A phenylalanine on a beta strand of Blr5450, a protein from Bradyrhizobium, offers a binder a broad, nonpolar ring to lean on. The nanobody variants below were modelled against that site. Every structure and binding outcome here was computed, and none was measured.

The target sequence: MPTIVTTSPRGGGPSATRFCSPYETTHDGPPMVTAKLRFLHSPDADPLEAFSPSGPFGILVMAIVGPADGPGQESFDFMLCTPDWFSSNMEDDLTIGRHHVFVKQYDYPRLQAFVEAYCAECSGTSWKEVAEKLSRLGKWEFEDYIS

The starting nanobody: QVQLQESGGGLVQAGGSLRLSCTTSGFTDTSYVLSWFRQAPGEEREFVGAILAPPGTTDYADSVKGRFTISRDNAKNTFYLQMNSLKTEDTAVYYCARTVLRPFGPDYEVWGQGTQVTVSS

In silico complex, binder last:
């Protein structure tokens, strides 16, 4: 992908150039690590692709993700639920909705495509950087650790 | 303890085939990922392929798609890596690993000791 460098145009509004200056080609090096979704799994609905809820639902989904070209895999866990299910299952009148993916209806191909696209946008110079980006979607085992 | 042992490595000519085995012991019936990785001398370890158990869905690195197949024998607690159309760049130590999937808990991996595959031209 081209290096994205944005300059501030003066007057006349921005040109159609969105992410690159055509005259400032700085290669900071190739992306070193990119996330790849290997599997989606749910202990609440196994196999996940056959899950067929008839109404409001909430299930844990584990995204098993690894570097595209490196060792290892880690899970990033989120609750996949309908808003009605979430409302009905709140323990308090106020809660933080971290690591929830809300859907109007269950659609496995759409879920898979969403997580795949999210992973494809997560790249960085180290797996830690990539995993921190993934932790915005799902709970990562090392999410709260300070380097 | 959950343990893994690879076997079936050896010397094979380019274009040939080899089947590796990953024999497991101490496992209970749980959801897990069984993966194959490889490491050539002087290189970093790289992903080869994996199987999610259950339901048996597989994923492969682009470099081996169509040539390598992961399967399992439920009666023997054994997983296989069938390697066809082998190339000299497939030369490596091959490892199986099992990632234990735990809801709300940390995942962990168990690794085998590795088996050498050497592809000669």
């Amino acid at each position: 992908m081209p290096t994205i460098v944005t300059t501030s145009p003066r007057g006349g509004g921005p040109s159609a150039t969105r992410f690159c200056s055509p005259y400032e080609t700085t290669h900071d090096g190739p992306p070193m690590v990119t996330a790849k979704l290997r599997f989606l799994h749910s202990p609440d609905a196994d196999p996940l692709e056959a899950f067929s809820p008839s109404g409001p639902f909430g299930i844990l989904v584990m995204a098993i993700v690894g570097p595209a070209d490196g060792p290892g895999q880690e899970s990033f866990d989120f609750m996949l639920c309908t808003p009605d299910w979430f409302s009905s299952n709140m323990e308090d009148d106020l809660t933080i909705g971290r690591h929830h993916v809300f859907v109007k209806q269950y659609d496995y191909p759409r879920l898979q495509a969403f997580v795949e696209a999210y992973c494809a946008e997560c790249s960085g110079t180290s797996w830690k950087e990539v995993a921190e980006k993934l932790s915005r979607l799902g709970k990562w085992e090392f999410e709260d650790y300070i380097s | 303890q959950v343990q893994l042992q690879e076997s079936g490595g050896g010397l094979v000519q380019a274009g040939g085939s080899l089947r590796l085995s990953c024999t497991t012991s101490g496992f209970t019936d749980t959801s897990y990922v069984l993966s194959w990785f490889r490491q050539a001398p002087g290189e970093e370890r790289e992903f080869v392929g994996a199987i999610l158990a259950p339901p048996g869905t597989t994923d492969y690195a682009d470099s081996v798609k169509g040539r390598f197949t992961i399967s399992r024998d439920n009666a023997k607690n054994t997983f296989y890596l069938q390697m066809n159309s082998l190339k000299t760049e497939d030369t490596a130590v091959y490892y199986c690993a099992r990632t234990v999937l735990r809801p709300f808990g940390p995942d962990y991996e168990v690794w085998g000791q590795g088996t050498q595959v050497t592809v000669s031209s």

Residues are numbered sequentially along each chain, without antibody conventions. The ring belonged to target Phe39, which the nanobody's CDR1 and CDR2 loops surrounded while CDR3 reached across nearby strands. Each mutant was built on the best design so far, the incumbent, and compared with it.

The first mutant had leucine in place of Thr58, which grazed target Phe39 from CDR2, and isoleucine in place of Leu101, a CDR3 residue resting on target His41 and Ile64. It ranked far lower and had no reliable pose. Isoleucine branches closer to the backbone and may have fitted poorly, though either edit could be responsible.

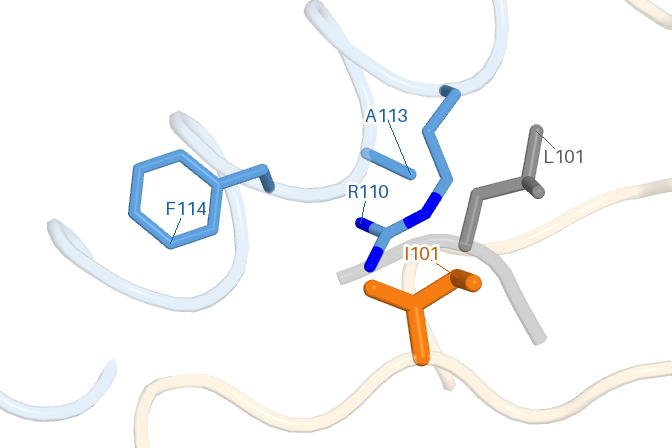
Isoleucine in place of Leu101 near target Arg110, Ala113 and Phe114, with the old binder overlaid on the new pose (old side chain gray, new orange, target blue). Only one of the repeated predictions is pictured each time, with dashes for its possible hydrogen bonds; the description keeps to bonds found in a majority of the models.

Next came phenylalanine in place of Val33, which met target Phe39 from CDR1, and leucine in place of Thr99, which hydrogen-bonded to target Gln73 from CDR3. Predicted binding was sharply reduced, and the pose was uncertain. The added ring may have crowded Phe39, and leucine's side chain cannot hydrogen-bond.

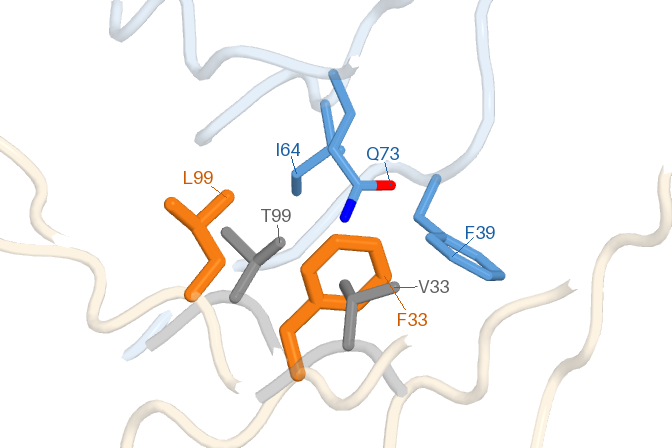
Phenylalanine in place of Val33 and leucine in place of Thr99, with target Phe39, Ile64 and Gln73.

Arginine in place of Ser31, a CDR1 residue brushing target His41 and Asp46, was paired with valine in place of Leu101, the neighbor of target His41 and Ile64. This mutant scored far below the incumbent and could not be placed confidently. Valine may have been too short, or arginine too bulky.

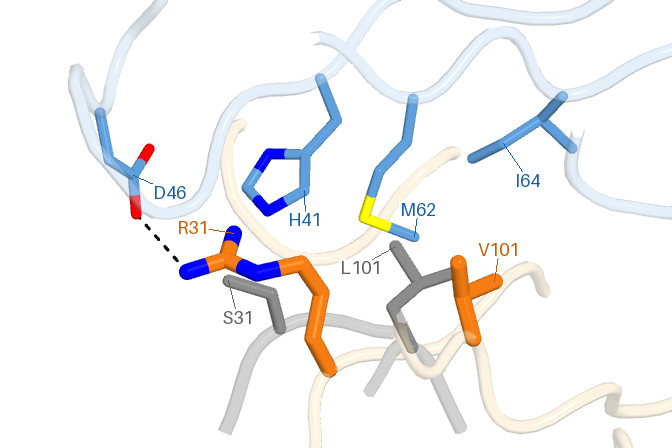
Valine in place of Leu101 and arginine in place of Ser31, with target His41, Asp46, Met62 and Ile64.

Another mutant put lysine in place of Thr57, which lay against target Phe39 in CDR2, and asparagine in place of Asp107, a CDR3 residue hydrogen-bonded to target Ser75. It was predicted to bind more tightly and became the incumbent. Lys57 kept the ring contact, formed a salt bridge with target Glu49 and hydrogen-bonded to the backbone of target Leu40. Asn107 bonded to both Ser75 and Glu141 of the target. Elsewhere, binder Tyr60 gained a backbone bond to target Lys36, while binder Thr99 lost its bond to target Gln73. Adding a positive charge and removing a negative one plausibly suited the two glutamates.

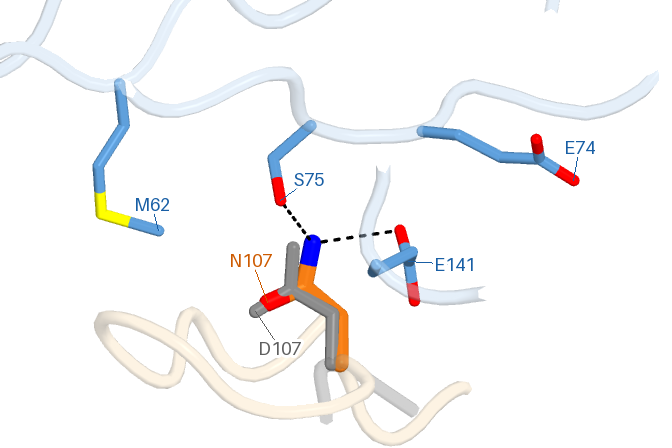
Asparagine in place of Asp107, with target Met62, Glu74, Ser75 and Glu141.

CDR3 then received tryptophan in place of Arg102, which skimmed target Met62, and arginine in place of Asn107, the partner of target Ser75 and Glu141. The pair was computed to be strongly unfavorable. Trp102 lay against target Lys139, Trp140 and Glu141, but Arg107 bonded only to the backbone of target Gln73, and contacts elsewhere slipped. The new packing probably could not repay the lost hydrogen bonds.

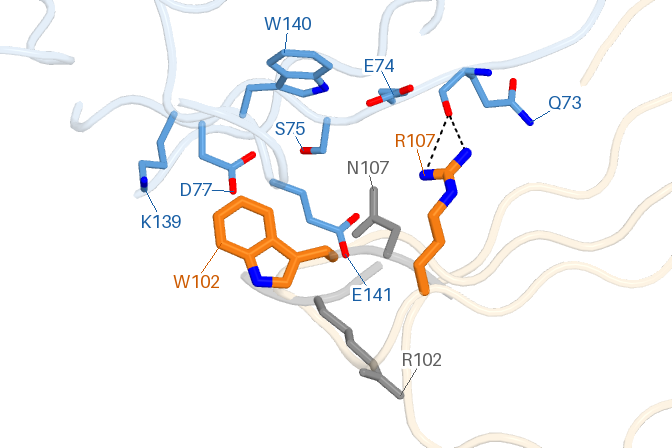
Arginine in place of Asn107 and tryptophan in place of Arg102, with target Gln73, Ser75, Trp140 and Glu141.

Tyrosine in place of Leu52, which sat on target Phe39 and His41 in CDR2, came with phenylalanine in place of Gly105, a CDR3 residue just reaching target Glu141. The mutant ranked far lower, with no dependable pose. Either ring may have lacked room, and losing glycine could have strained the loop.

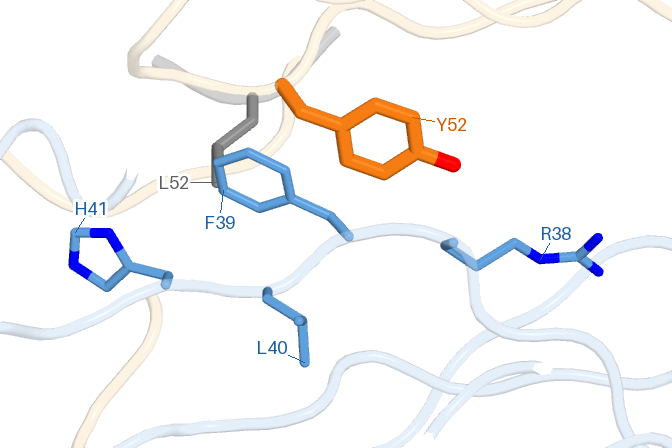
Tyrosine in place of Leu52, with target Arg38, Phe39, Leu40 and His41.

The following mutant carried serine in place of Thr99, now only brushing target Gln73, and asparagine in place of Phe104, which leaned on target Leu60 from CDR3. Predicted binding was essentially unchanged, so the incumbent stayed. Ser99 still brushed Gln73, while Asn104 made no lasting contact, suggesting that the ring was dispensable.

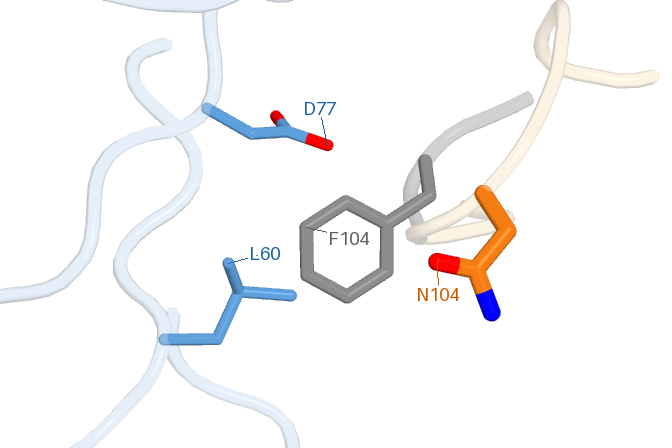
Asparagine in place of Phe104, with target Leu60 and Asp77.

Glycine in place of Ala50, which touched target Phe39 from CDR2, was combined with arginine in place of Glu109, a CDR3 residue grazing target Gln73. Predicted binding fell steeply, and no trustworthy pose emerged. Removing alanine's methyl group may have left a gap, though the charge reversal could also have mattered.

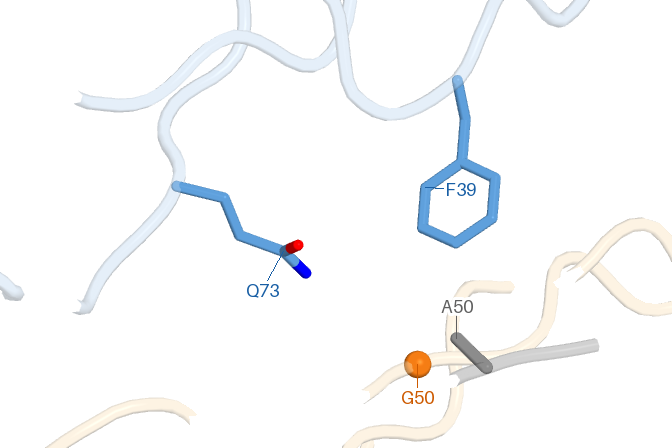
Glycine in place of Ala50, with target Phe39 and Gln73.

Then came histidine in place of Leu52, against target Phe39 and His41, and threonine in place of Phe104, against target Leu60. The mutant scored far below the incumbent, its placement unresolved. Since Phe104 had already been replaced without evident cost, a polar ring at position 52 was the likelier cause.

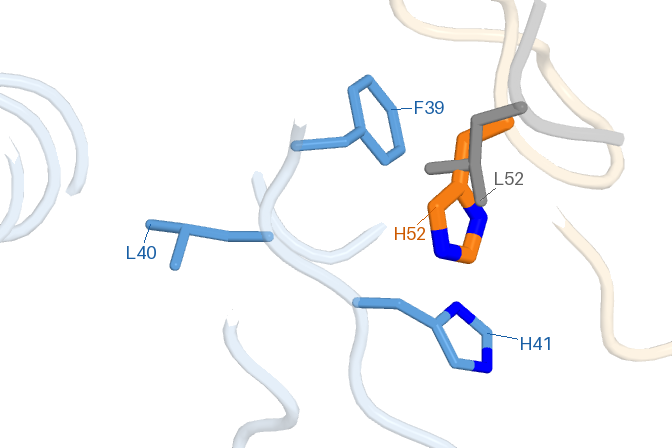
Histidine in place of Leu52, with target Phe39, Leu40 and His41.

Histidine went in place of both Pro55, which met target Pro47 from CDR2, and Pro103, which met target Pro43, Leu60 and Met62 from CDR3. The result ranked about level and was not kept. His55 hydrogen-bonded to target Asp46 and His103 to target Asp77, gains perhaps offset by lost packing on Pro43 and Met62.

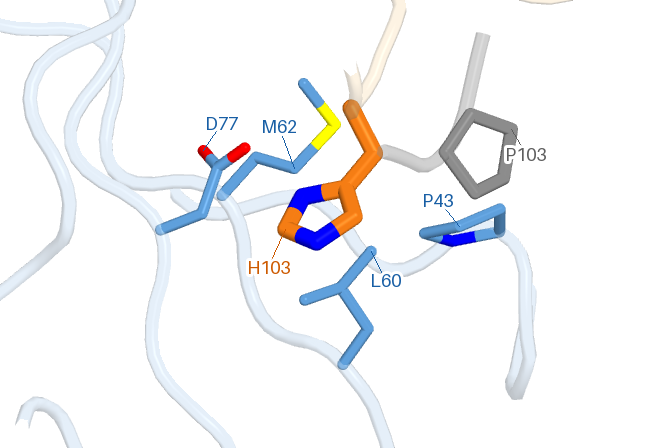
Histidine in place of Pro103, with target Pro43, Leu60, Met62 and Asp77.

Methionine in place of Lys57, the salt-bridge partner of target Glu49, accompanied tryptophan in place of Leu101, seated on target His41, Met62 and Ile64. This mutant was predicted to bind far more weakly and lacked a convincing pose. Methionine cannot form a salt bridge, and tryptophan may have overfilled leucine's space.

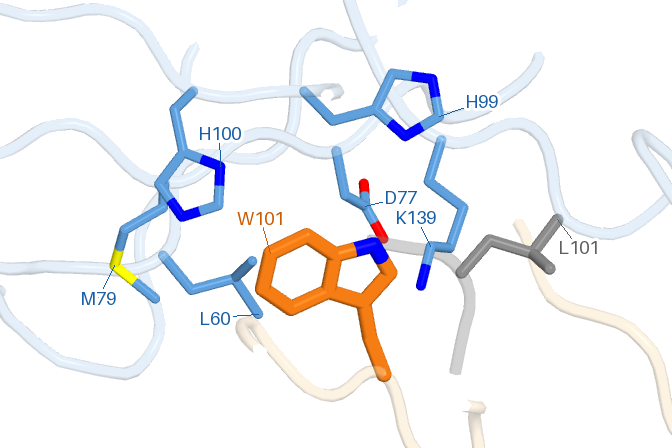
Tryptophan in place of Leu101 near target Leu60, Asp77 and Met79, with the old binder overlaid on the new pose.

The next pairing was arginine in place of Pro54, lightly touching target His41 and Asp46 from CDR2, and histidine in place of Glu109, at the fringe of target Gln73. It ranked far lower, with an uncertain pose. Such faint original contacts do not explain the drop.

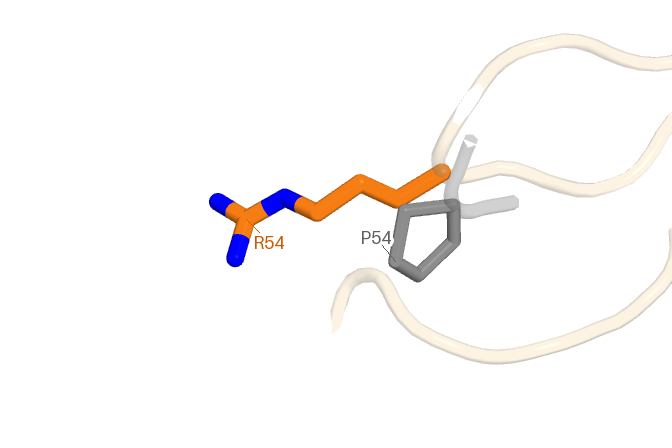
Arginine in place of Pro54, with the old binder overlaid on the new pose and no target residue close enough to draw.

Tryptophan in place of Ala50, beside target Phe39, was tried with isoleucine in place of Gly105, which skimmed target Glu141. Together they were computed to be highly unfavorable, and the complex was poorly defined. One or both positions probably had little room for bulk.

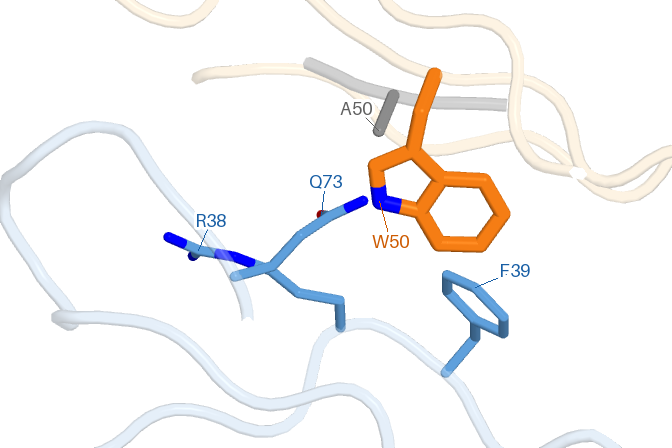
Tryptophan in place of Ala50, with target Arg38, Phe39 and Gln73.

Serine in place of Pro55, which rested on target Pro47, joined arginine in place of Pro106, a CDR3 residue grazing target Glu141, Phe142 and Tyr145. The mutant scored above the incumbent and replaced it. Arg106 lay against Phe142 and Tyr145, while Ser55 only brushed target Asp46. Binder Ser31 gained a hydrogen bond to target His41, and binder Pro54 and Phe104 settled against target Asp46 and Asp77, respectively. Arginine's flat, charged tip suits aromatic rings, although removing the prolines may also have let the loops adjust.

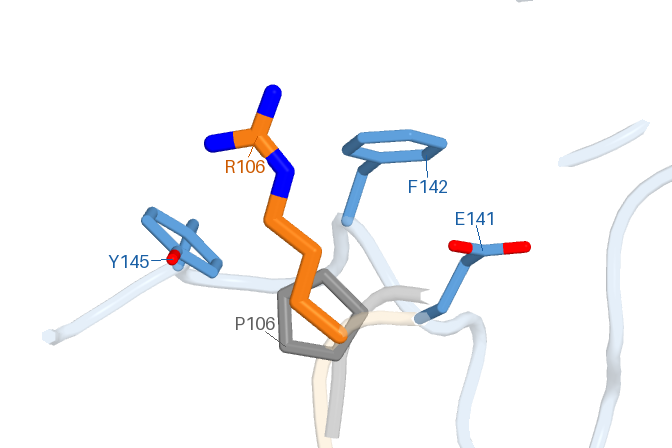
Arginine in place of Pro106, with target Glu141, Phe142 and Tyr145.

Tryptophan in place of Ala50, next to target Phe39, returned with valine in place of Asp59, a CDR2 residue that salt-bridged target Lys36 and touched target Arg38 and Phe39. Predicted binding was greatly reduced, with no reliable pose. Crowding and the missing charge pair were both plausible causes.

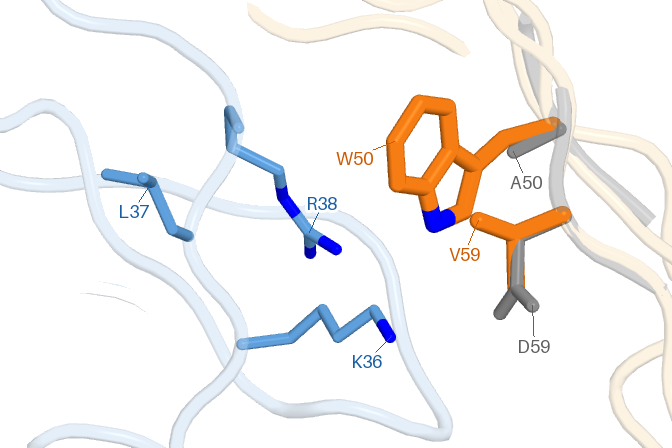
Valine in place of Asp59 and tryptophan in place of Ala50 near target Lys36, Leu37 and Arg38, with the old binder overlaid on the new pose.

Aspartate in place of Leu34, a CDR1 residue without lasting target contact, came with lysine in place of Thr99, which grazed target Gln73. This mutant ranked higher, and both edits were kept. Lys99 lay along Gln73, bonded to its backbone and formed a salt bridge with target Glu141, while binder Phe104 and Arg106 shed some packing. Asp34 stayed out of contact, making lysine the likelier contributor, though neither edit was tested alone.

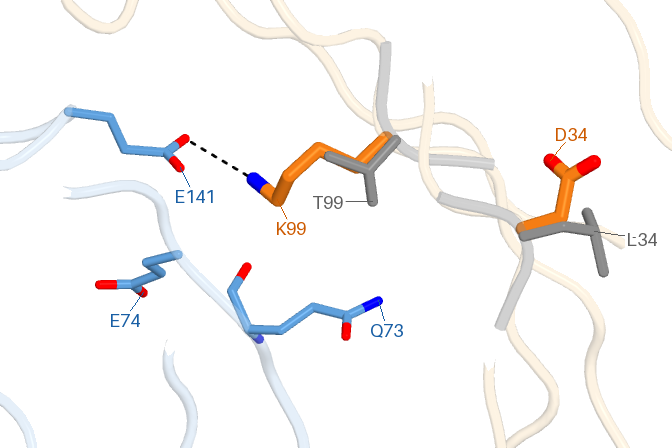
Lysine in place of Thr99 and aspartate in place of Leu34, with target Gln73, Glu74 and Glu141.

That mutant was the best overall. Carrying Asp34, Ser55, Lys57, Lys99, Arg106 and Asn107, it ranked far higher than the starting nanobody and had a confidently predicted interface.

Its sequence: QVQLQESGGGLVQAGGSLRLSCTTSGFTDTSYVDSWFRQAPGEEREFVGAILAPSGKTDYADSVKGRFTISRDNAKNTFYLQMNSLKTEDTAVYYCARKVLRPFGRNYEVWGQGTQVTVSS

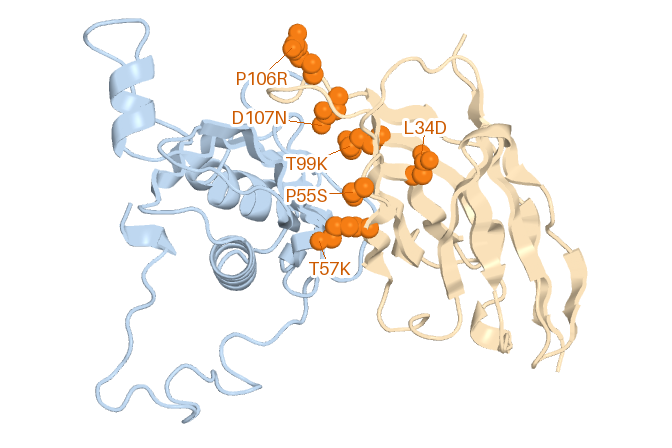
The final complex, with the target pale blue, the binder pale orange and side chains that differ from the start as orange spheres.

Taken together, the predictions favored a snug nonpolar center: binder Val33, Ala50 and Leu52 around target Phe39, and binder Leu101 on target His41, Met62 and Ile64. Around it they favored complementary polar groups, with Lys57 facing target Glu49, Asp59 facing target Lys36, Lys99 reaching target Glu141, and a neutral Asn107 bonding to target Ser75 and Glu141. Arginine at binder position 106 appeared to suit target Phe142, while binder positions 55, 103 and 104 tolerated some polar replacements.

Because edits came in pairs, lessons about single positions remain inferences. Still, the predictions favored keeping the binder's Pro54, Gly105 and Glu109, avoiding a long arginine at 107, and above all leaving the size and shape of the central nonpolar side chains alone.